The target is a Roadblock/LAMTOR2 domain-containing protein from Rhodobacterales.

Target sequence: MVVDELNTLRDSVSGCQMVAFADLSAHMILVTDSKTSHPREVLDDLCDEAATLLGRRGVPALGETPSNTAVWATQASLRVFLRAPGEPNDVLCCVCAPNVNVGRLVAKASACLDRISNG

Starting antibody Fv, with heavy (HC) and light (LC) chains each numbered sequentially: VH: EVQLVESGGGLVQPGGSLRLSCAASGYTFTNYAIHWVRQAPGKGLEWVARVDPEDGSTSYNQKFKGRFTLSVDNSKNTAYLQMNSLRAEDTAVYYCAREPLAWWGQGTLVTVSS VL: DIQMTQSPSSLSASVGDRVTITCRSSQSLEKSRGIYMLHWYQQKPGKAPKLLIYTASNLESGVPSRFSGSGSGTDFTLTISSLQPEDFATYFCSQALSDPITFGQGTKVEIK

Predicted complex (target, then binder):
């Protein structure tokens, strides 16, 4: 189950608070980890952030190319967005405490996304 | 907070035309498609069409055979449903809703009667 | 077009009853492995529909835990484990896999 993969990823990275799977073409978070419920507005904002940082597939920005990975770090949080290989609208979203190791998070998130995509 | 407000409903004779408006606020208008869904009195929900304000692309329920046209005005954060050649069976409450169809307006009533 | 068939069309129930509503689609609603583009809505008279369950089994925030969704492929179920007075309403399933978006005909839940 996709939710089980998301729960496993969240639990495997200390400080990871939320893991979600999005469809950018539907502008929707499709599944979240099972730890907490989030208001629709929060889920929609997360999806919008993913689309903004990775680039929307259907709307070319002048001089931009779509990215497969985006990392956004602030004093309050570390956020990572990974686009699925071969499925340009499928995105894995991770929201974490600011001190989480980015390289380790990206590696584990990439592995999670591979299991969801190949499963 | 996301808000959608429909307007433009009213009484119109068969064969007439009417334009409905959906004024959106509380979010970035170009990031989400606007859908129109209608409900005849005492009946179920019927999807009419959607428009993506980002590129103006549309998708229509073929049941309406080109009588209805969607458009957007991004400067006003407003989507429009132009309805032509109206028939009595088009009498319904017309809702606009934002993708992913979790945010709905309160609806506007269109009555087609001689 | 994907046709959606709900059963029953209406039911009468008492507060505290377990209520089950089924929805069948004319083709699979699978978007990705284990993810189905099937949503459940509640509608009260004079009001717009309210999203209850998204992607078959995910509870919308603020929706009581007595509501649950299950199913896969073409067969889906909405369950209310213990009906409350505020749950008397009409319930719709919807598919969002492909345009045109289509709805079940609705199930009216009435007080007995």
């Amino acid at each position: 189950m996709v939710v089980d993969e998301l729960n496993t990823l969240r639990d495997s990275v200390s400080g990871c608070q939320m893991v979600a799977f999005a469809d950018l073409s539907a502008h929707m978070i499709l599944v979240t980890d099972s730890k907490t419920s989030h208001p629709r507005e929060v889920l929609d904002d997360l999806c919008d952030e993913a689309a903004t940082l990775l680039g929307r597939r259907g709307v070319p920005a002048l001089g931009e190319t779509p990215s497969n990975t985006a990392v956004w770090a602030t004093q309050a949080s570390l956020r990572v967005f990974l686009r699925a290989p071969g499925e340009p609208n499928d995105v894995l979203c991770c929201v974490c405490a600011p001190n989480v190791n980015v390289g380790r998070l990206v590696a584990k998130a990439s592995a999670c996304l591979d299991r969801i995509s190949n499963g | 907070e996301v808000q959608l407000v429909e307007s433009g409903g009213g009484l119109v004779q068969p064969g007439g035309s009417l334009r409905l408006s959906c004024a959106a606020s509380g979010y970035t208008f170009t990031n989400y498609a606007i859908h129109w869904v209608r409900q005849a009195p005492g009946k179920g929900l019927e999807w009419v069409a959607r428009v993506d304000p980002e590129d103006g692309s549309t998708s229509y329920n073929q049941k309406f055979k080109g009588r209805f046209t969607l458009s957007v005005d991004n400067s006003k954060n407003t989507a429009y449903l132009q309805m032509n050649s109206l028939r009595a069976e088009d009498t319904a409450v017309y809702y606009c809703a934002r993708e992913p169809l979790a945010w709905w307006g309160q609806g506007t009533l269109v009555t087609v009667s001689s | 077009d994907i046709q959606m068939t709900q059963s029953p069309s209406s039911l009468s129930a008492s507060v505290g009853d377990r209520v089950t509503i089924t929805c069948r689609s004319s083709q699979s609603l699978e978007k990705s492995r284990g993810i189905y583009m099937l949503h459940w809505y509640q509608q009260k008279p004079g009001k717009a529909p309210k999203l209850l369950i998204y992607t078959a089994s995910n509870l919308e925030s603020g929706v009581p835990s007595r509501f649950s969704g299950s199913g896969s492929g073409t067969d889906f179920t909405l369950t209310i484990s213990s009906l409350q007075p505020e749950d008397f309403a009409t319930y719709f399933c919807s598919q969002a896999l492909s345009d045109p978006i289509t709805f079940g005909q609705g199930t009216k839940v009435e007080i007995k």

All structures and binding effects here are predictions, not measurements, and may be mistaken.

What does HC D55N do in CDR-H2? Predicted binding is essentially unchanged. Neither the aspartate nor the asparagine holds a steady contact with the target, which may be why removing the charge matters so little. The starting design remains the incumbent.

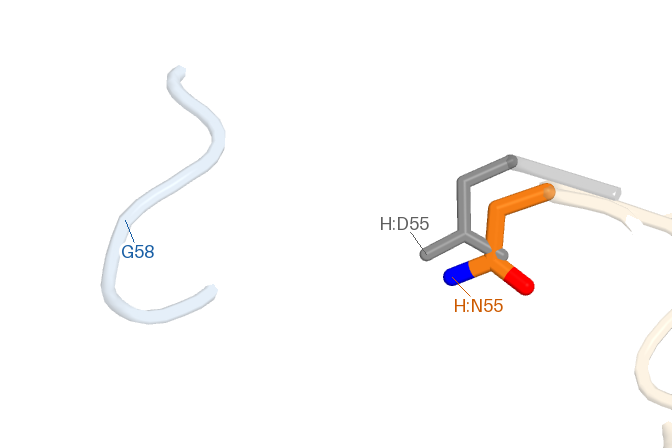
HC D55N is shown with target Gly58, with the old side chain in gray, the new one in orange and the target in blue. The close-ups each come from a single predicted structure, whose polar contacts are dashed; the text follows the consensus of the predictions, so the two can differ.

How does HC N31L/P100F fare? It ranks better and becomes the incumbent. In CDR-H1, leucine gives up asparagine's hydrogen bonds to target Asp48 and Arg56, but lies against His27 and Asp48 and keeps the backbone bond to His27. In CDR-H3, phenylalanine retains proline's contact with target Met28 and also reaches Arg40. Broader packing is a plausible reason, though neither swap can be credited alone.

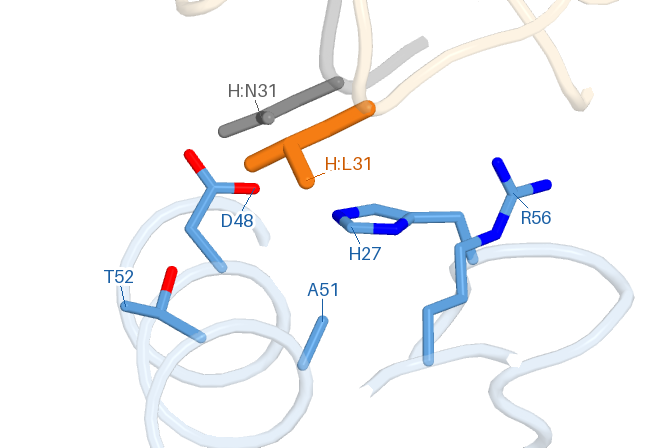
HC N31L is shown with target His27, Asp48 and Arg56.

What comes of HC F100T/LC T55V? The modelled interface deteriorates. The smaller HC Thr100 still meets target Met28 but loses Arg40. In CDR-L2, LC Val55 touches target Met28 and Leu30, but lacks the hydroxyl that bonded to the Leu30 backbone. LC Asn58 picks up a bond to that backbone, apparently without making up for the losses.

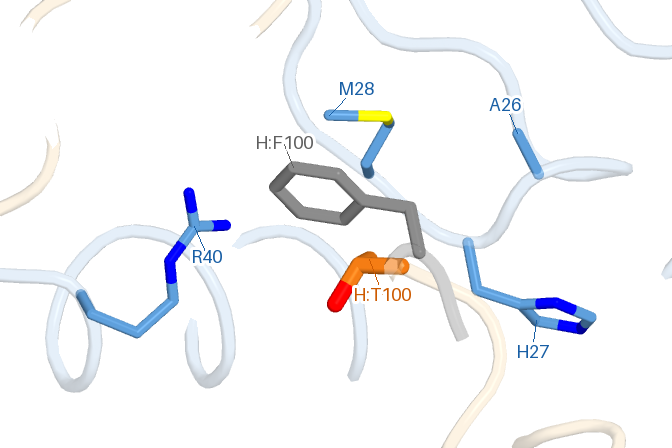
HC F100T is shown with target Met28 and Arg40.

And HC D55L/F100I? This mutant ranks far worse. In the incumbent, HC Asp55 has come to form a salt bridge with target Arg57, which leucine cannot make. HC Ile100, like threonine, meets target Met28 but not Arg40. The ring's reach may matter more than hydrophobicity alone, although the lost bridge could also explain the drop.

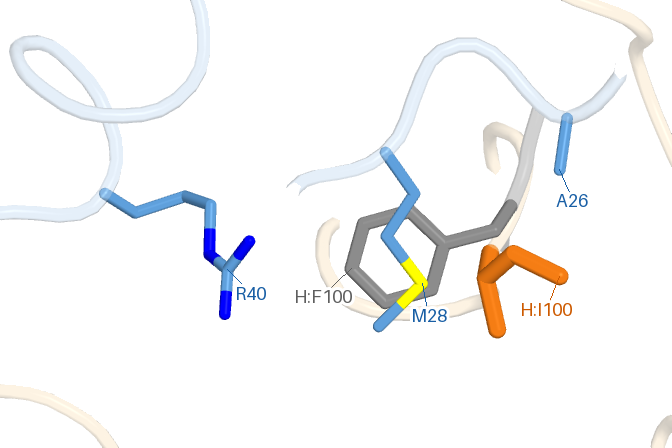
HC F100I is shown with target Ala26, Met28 and Arg40.

What happens with LC G34N in CDR-L1? Predicted binding is reduced. Glycine only grazes target Met1, whereas asparagine rests against it, and contacts appear elsewhere too. These gains do not explain the result; perhaps the loop needs glycine's backbone freedom.

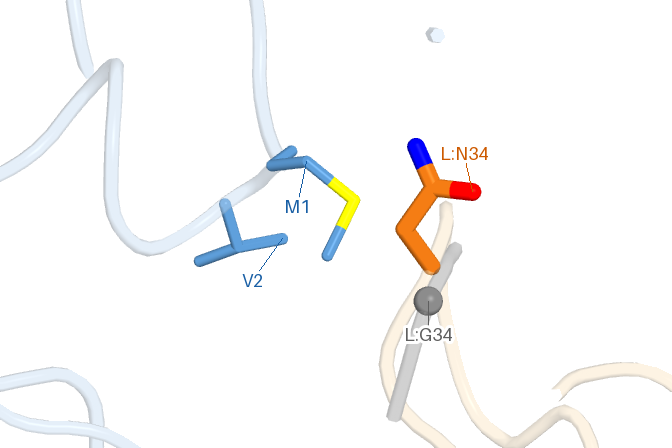
LC G34N is shown with target Met1 and Val2.

How does the antibody respond to LC I35Y/E60Y? It ranks far worse, and the prediction cannot place it reliably on the target. In the incumbent, LC Ile35 of CDR-L1 sits in a hydrophobic patch of target Val2, Phe21, Leu30 and Val31, while LC Glu60 of CDR-L2 forms a salt bridge with Arg40. Tyrosine may crowd the patch and cannot supply the charge, but the mutant's actual contacts are uncertain.

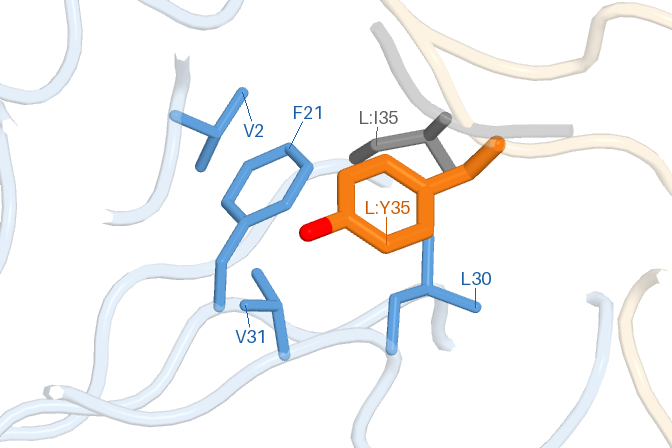
LC I35Y is shown with target Val2, Phe21, Leu30 and Val31.

What is the effect of LC S61I in CDR-L2? The mutant ranks worse. Serine touches target Pro39, and isoleucine extends that contact to Ser37 and His38. The added packing does not account for the decline, though a hydrophobic side chain may be poorly suited to this fairly polar stretch.

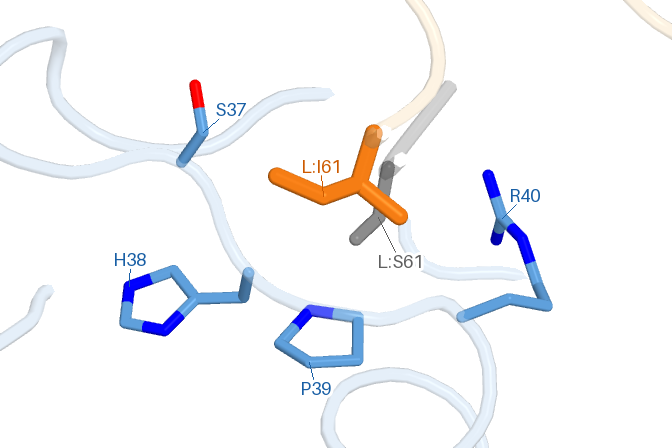
LC S61I is shown with target Ser37, His38 and Pro39.

Does LC K31R in CDR-L1 make a difference? Predicted binding is improved, and this mutant is the new incumbent. Lysine had been forming a salt bridge with target Asp23 alone. Arginine bridges both Asp23 and Asp90 and also lies against Leu30. Its broad guanidinium group probably spans the neighbouring acids more readily than lysine's amine.

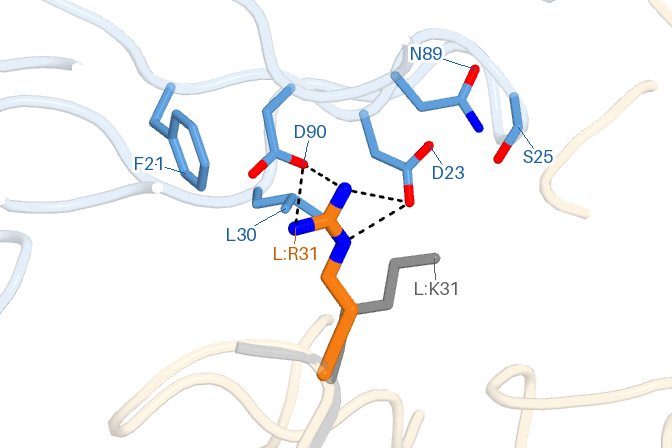
LC K31R is shown with target Asp23, Leu30 and Asp90.

What about HC A102R in CDR-H3? The modelled interface deteriorates. Alanine just brushes target Arg40. Arginine gains a salt bridge to Asp44, but brings its positive charge up against Arg40. HC Phe100 and HC Trp103 both lose contact with Arg40, and the tryptophan loses its bond to Asp44. Repulsion and crowding seem to outweigh the new bridge.

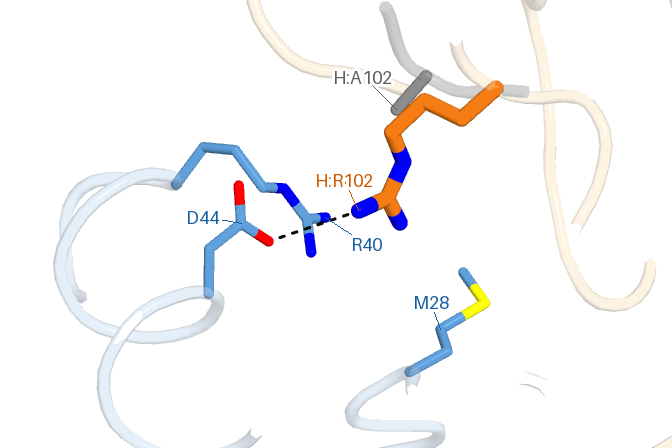
HC A102R is shown with target Arg40 and Asp44.

Where does HC T28I/E99G land? It ranks better and takes over as the incumbent. In CDR-H1, isoleucine lightly touches target Asp48, where threonine had no steady contact. In CDR-H3, glycine gives up most of glutamate's contact with target Ala26. HC Tyr32 and HC Trp103 also lose hydrogen bonds, so contacts do not explain the gain. Shedding an unpaired charge or relaxing the loop might help, but the swaps are not tested separately.

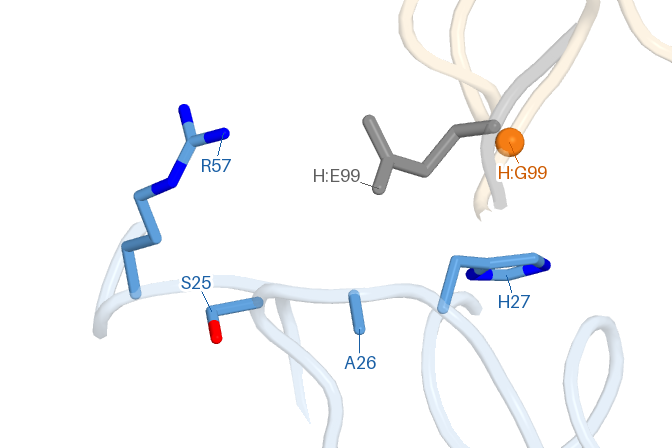
HC E99G is shown with target Ala26 and His27.

What follows from HC L31S/LC R31Y? Predicted binding is sharply reduced. HC Ser31 makes backbone bonds to target His27 and Arg56 but loses leucine's packing against His27 and Asp48. LC Tyr31 still touches target Asp23 and Leu30 and hydrogen-bonds to Asp90, yet a neutral ring cannot keep the salt bridges. Either loss could contribute.

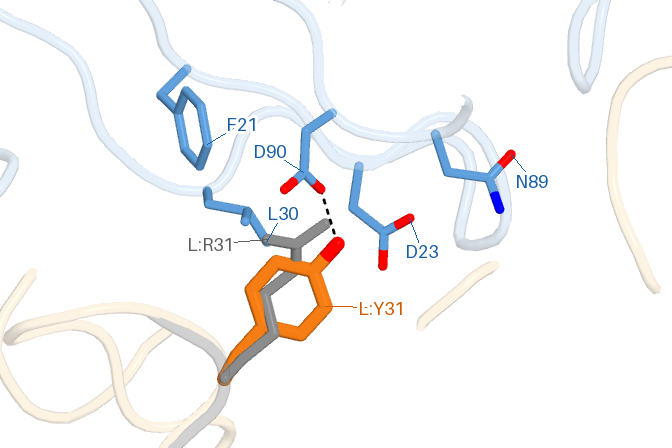
LC R31Y is shown with target Asp23, Leu30 and Asp90.

How does HC L31N/L101M compare? It ranks worse. Restoring HC Asn31 brings back hydrogen bonds to target Asp48 and Arg56, while the packing against Asp48 goes, as does the salt bridge from HC Asp52 to Arg56. At HC 101 in CDR-H3, neither side chain steadily contacts the target. This suggests that leucine suits HC 31 better, though methionine could be affecting the loop indirectly.

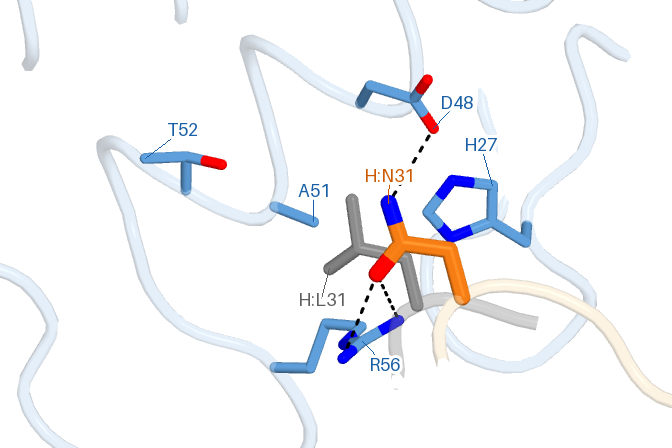
HC L31N is shown with target His27, Asp48 and Arg56.

What does LC R33S/T55F bring? The modelled interface deteriorates badly. In CDR-L1, the arginine only skims target Met1, Val2, Glu5 and Arg115, whereas serine hydrogen-bonds to the backbone of Met1 and Val2. LC Phe55 meets target Met28 and Leu30 but, like valine earlier, loses the bond to the Leu30 backbone. LC Ser61 also leaves Pro39. The recurring loss suggests that threonine's hydroxyl matters, although both mutants carry another swap.

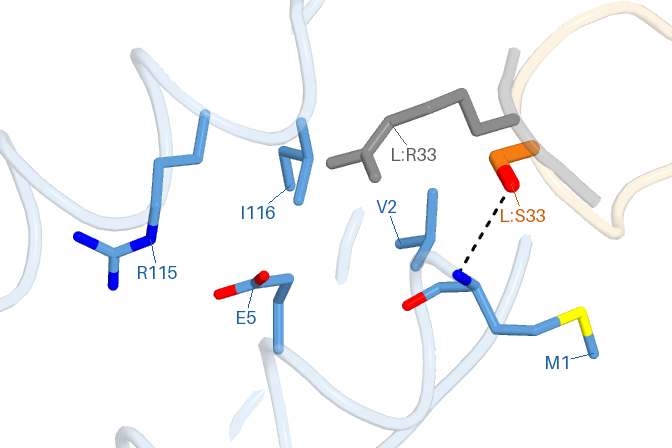
LC R33S is shown with target Met1, Val2, Glu5 and Arg115.

What is the result of HC R98K/LC I35K? This mutant ranks far worse. At the base of CDR-H3, lysine keeps the charge but not arginine's salt bridge to target Asp44. LC Lys35 retains target Leu30 and Val31, loses Val2 and Phe21, and puts a charge beside hydrophobic residues, which is probably costly. The bridge from HC Glu54 to Arg56 and the bond from LC Thr55 to Leu30 also disappear.

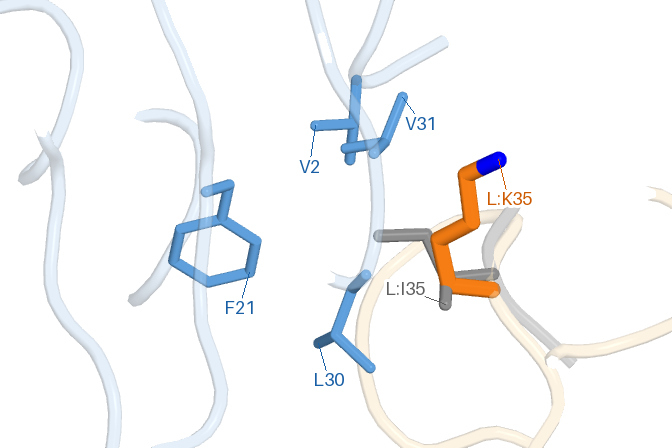
LC I35K is shown with target Val2, Phe21, Leu30 and Val31.

How does LC R31Q/S32D in CDR-L1 turn out? Predicted binding is reduced. Glutamine hydrogen-bonds to target Asp23 but loses the salt bridges and the Leu30 contact. LC Asp32 presses on target Val2, which serine only grazed, and sets a negative charge near Asp90. Both swaps make the loop less positive, probably a poor match for these acids.

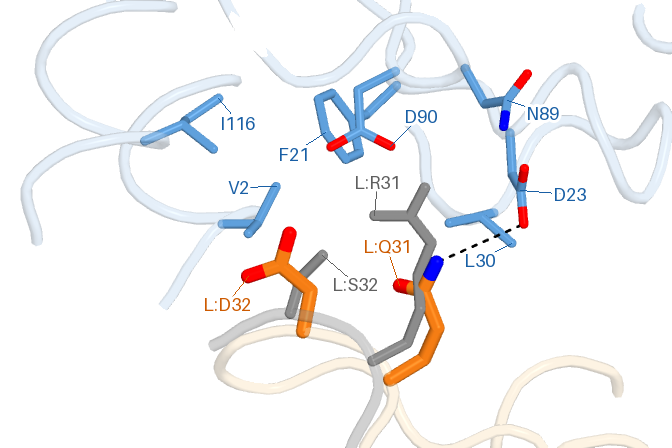
LC R31Q/S32D is shown with target Val2, Asp23, Leu30 and Asp90.

Which design ranks best overall? It is the incumbent carrying HC T28I/N31L/E99G/P100F and LC K31R. It ranks far better than the starting design, and its interface is predicted with confidence.

Final sequence: VH: EVQLVESGGGLVQPGGSLRLSCAASGYIFTLYAIHWVRQAPGKGLEWVARVDPEDGSTSYNQKFKGRFTLSVDNSKNTAYLQMNSLRAEDTAVYYCARGFLAWWGQGTLVTVSS VL: DIQMTQSPSSLSASVGDRVTITCRSSQSLERSRGIYMLHWYQQKPGKAPKLLIYTASNLESGVPSRFSGSGSGTDFTLTISSLQPEDFATYFCSQALSDPITFGQGTKVEIK

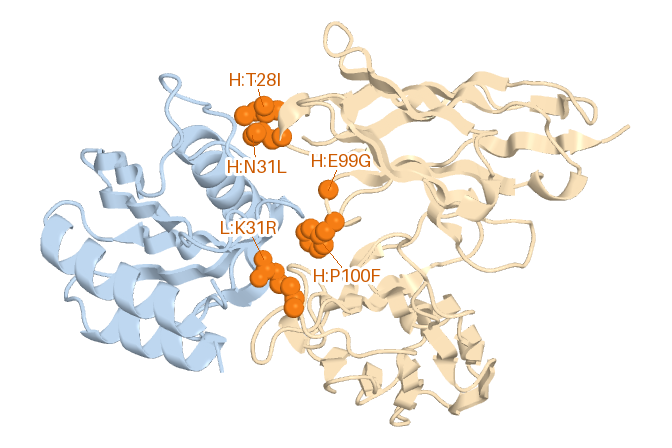
The final complex is shown with the target in pale blue, the binder in pale orange and the changed side chains as orange spheres.

What does this target want from a binder? The predictions favor hydrophobic cover over its strands, supported by matched charges. LC Ile35 fits target Val2, Phe21, Leu30 and Val31. LC Met37 and LC Thr55 also meet Leu30, with the threonine bonding to its backbone. An aromatic ring at HC 100 spans target Met28 and Arg40, while HC Leu31 and HC Tyr32 cover His27 and Asp48.

For charges, the predictions favor arginine at LC 31 facing target Asp23 and Asp90, and at HC 98 facing Asp44. Acids suit the target's arginines: LC Glu60 pairs with Arg40, and HC Asp52, Glu54 and Asp55 engage Arg56 and Arg57. Small residues are preferred at LC 34, LC 61 and HC 102, where larger ones add contacts yet rank worse.

The predictions argue against a positive charge beside target Arg40, a negative one beside Asp90, tyrosine or lysine at LC 35, and losing the hydroxyl at LC 55, though all but the first of these cautions rest on paired swaps.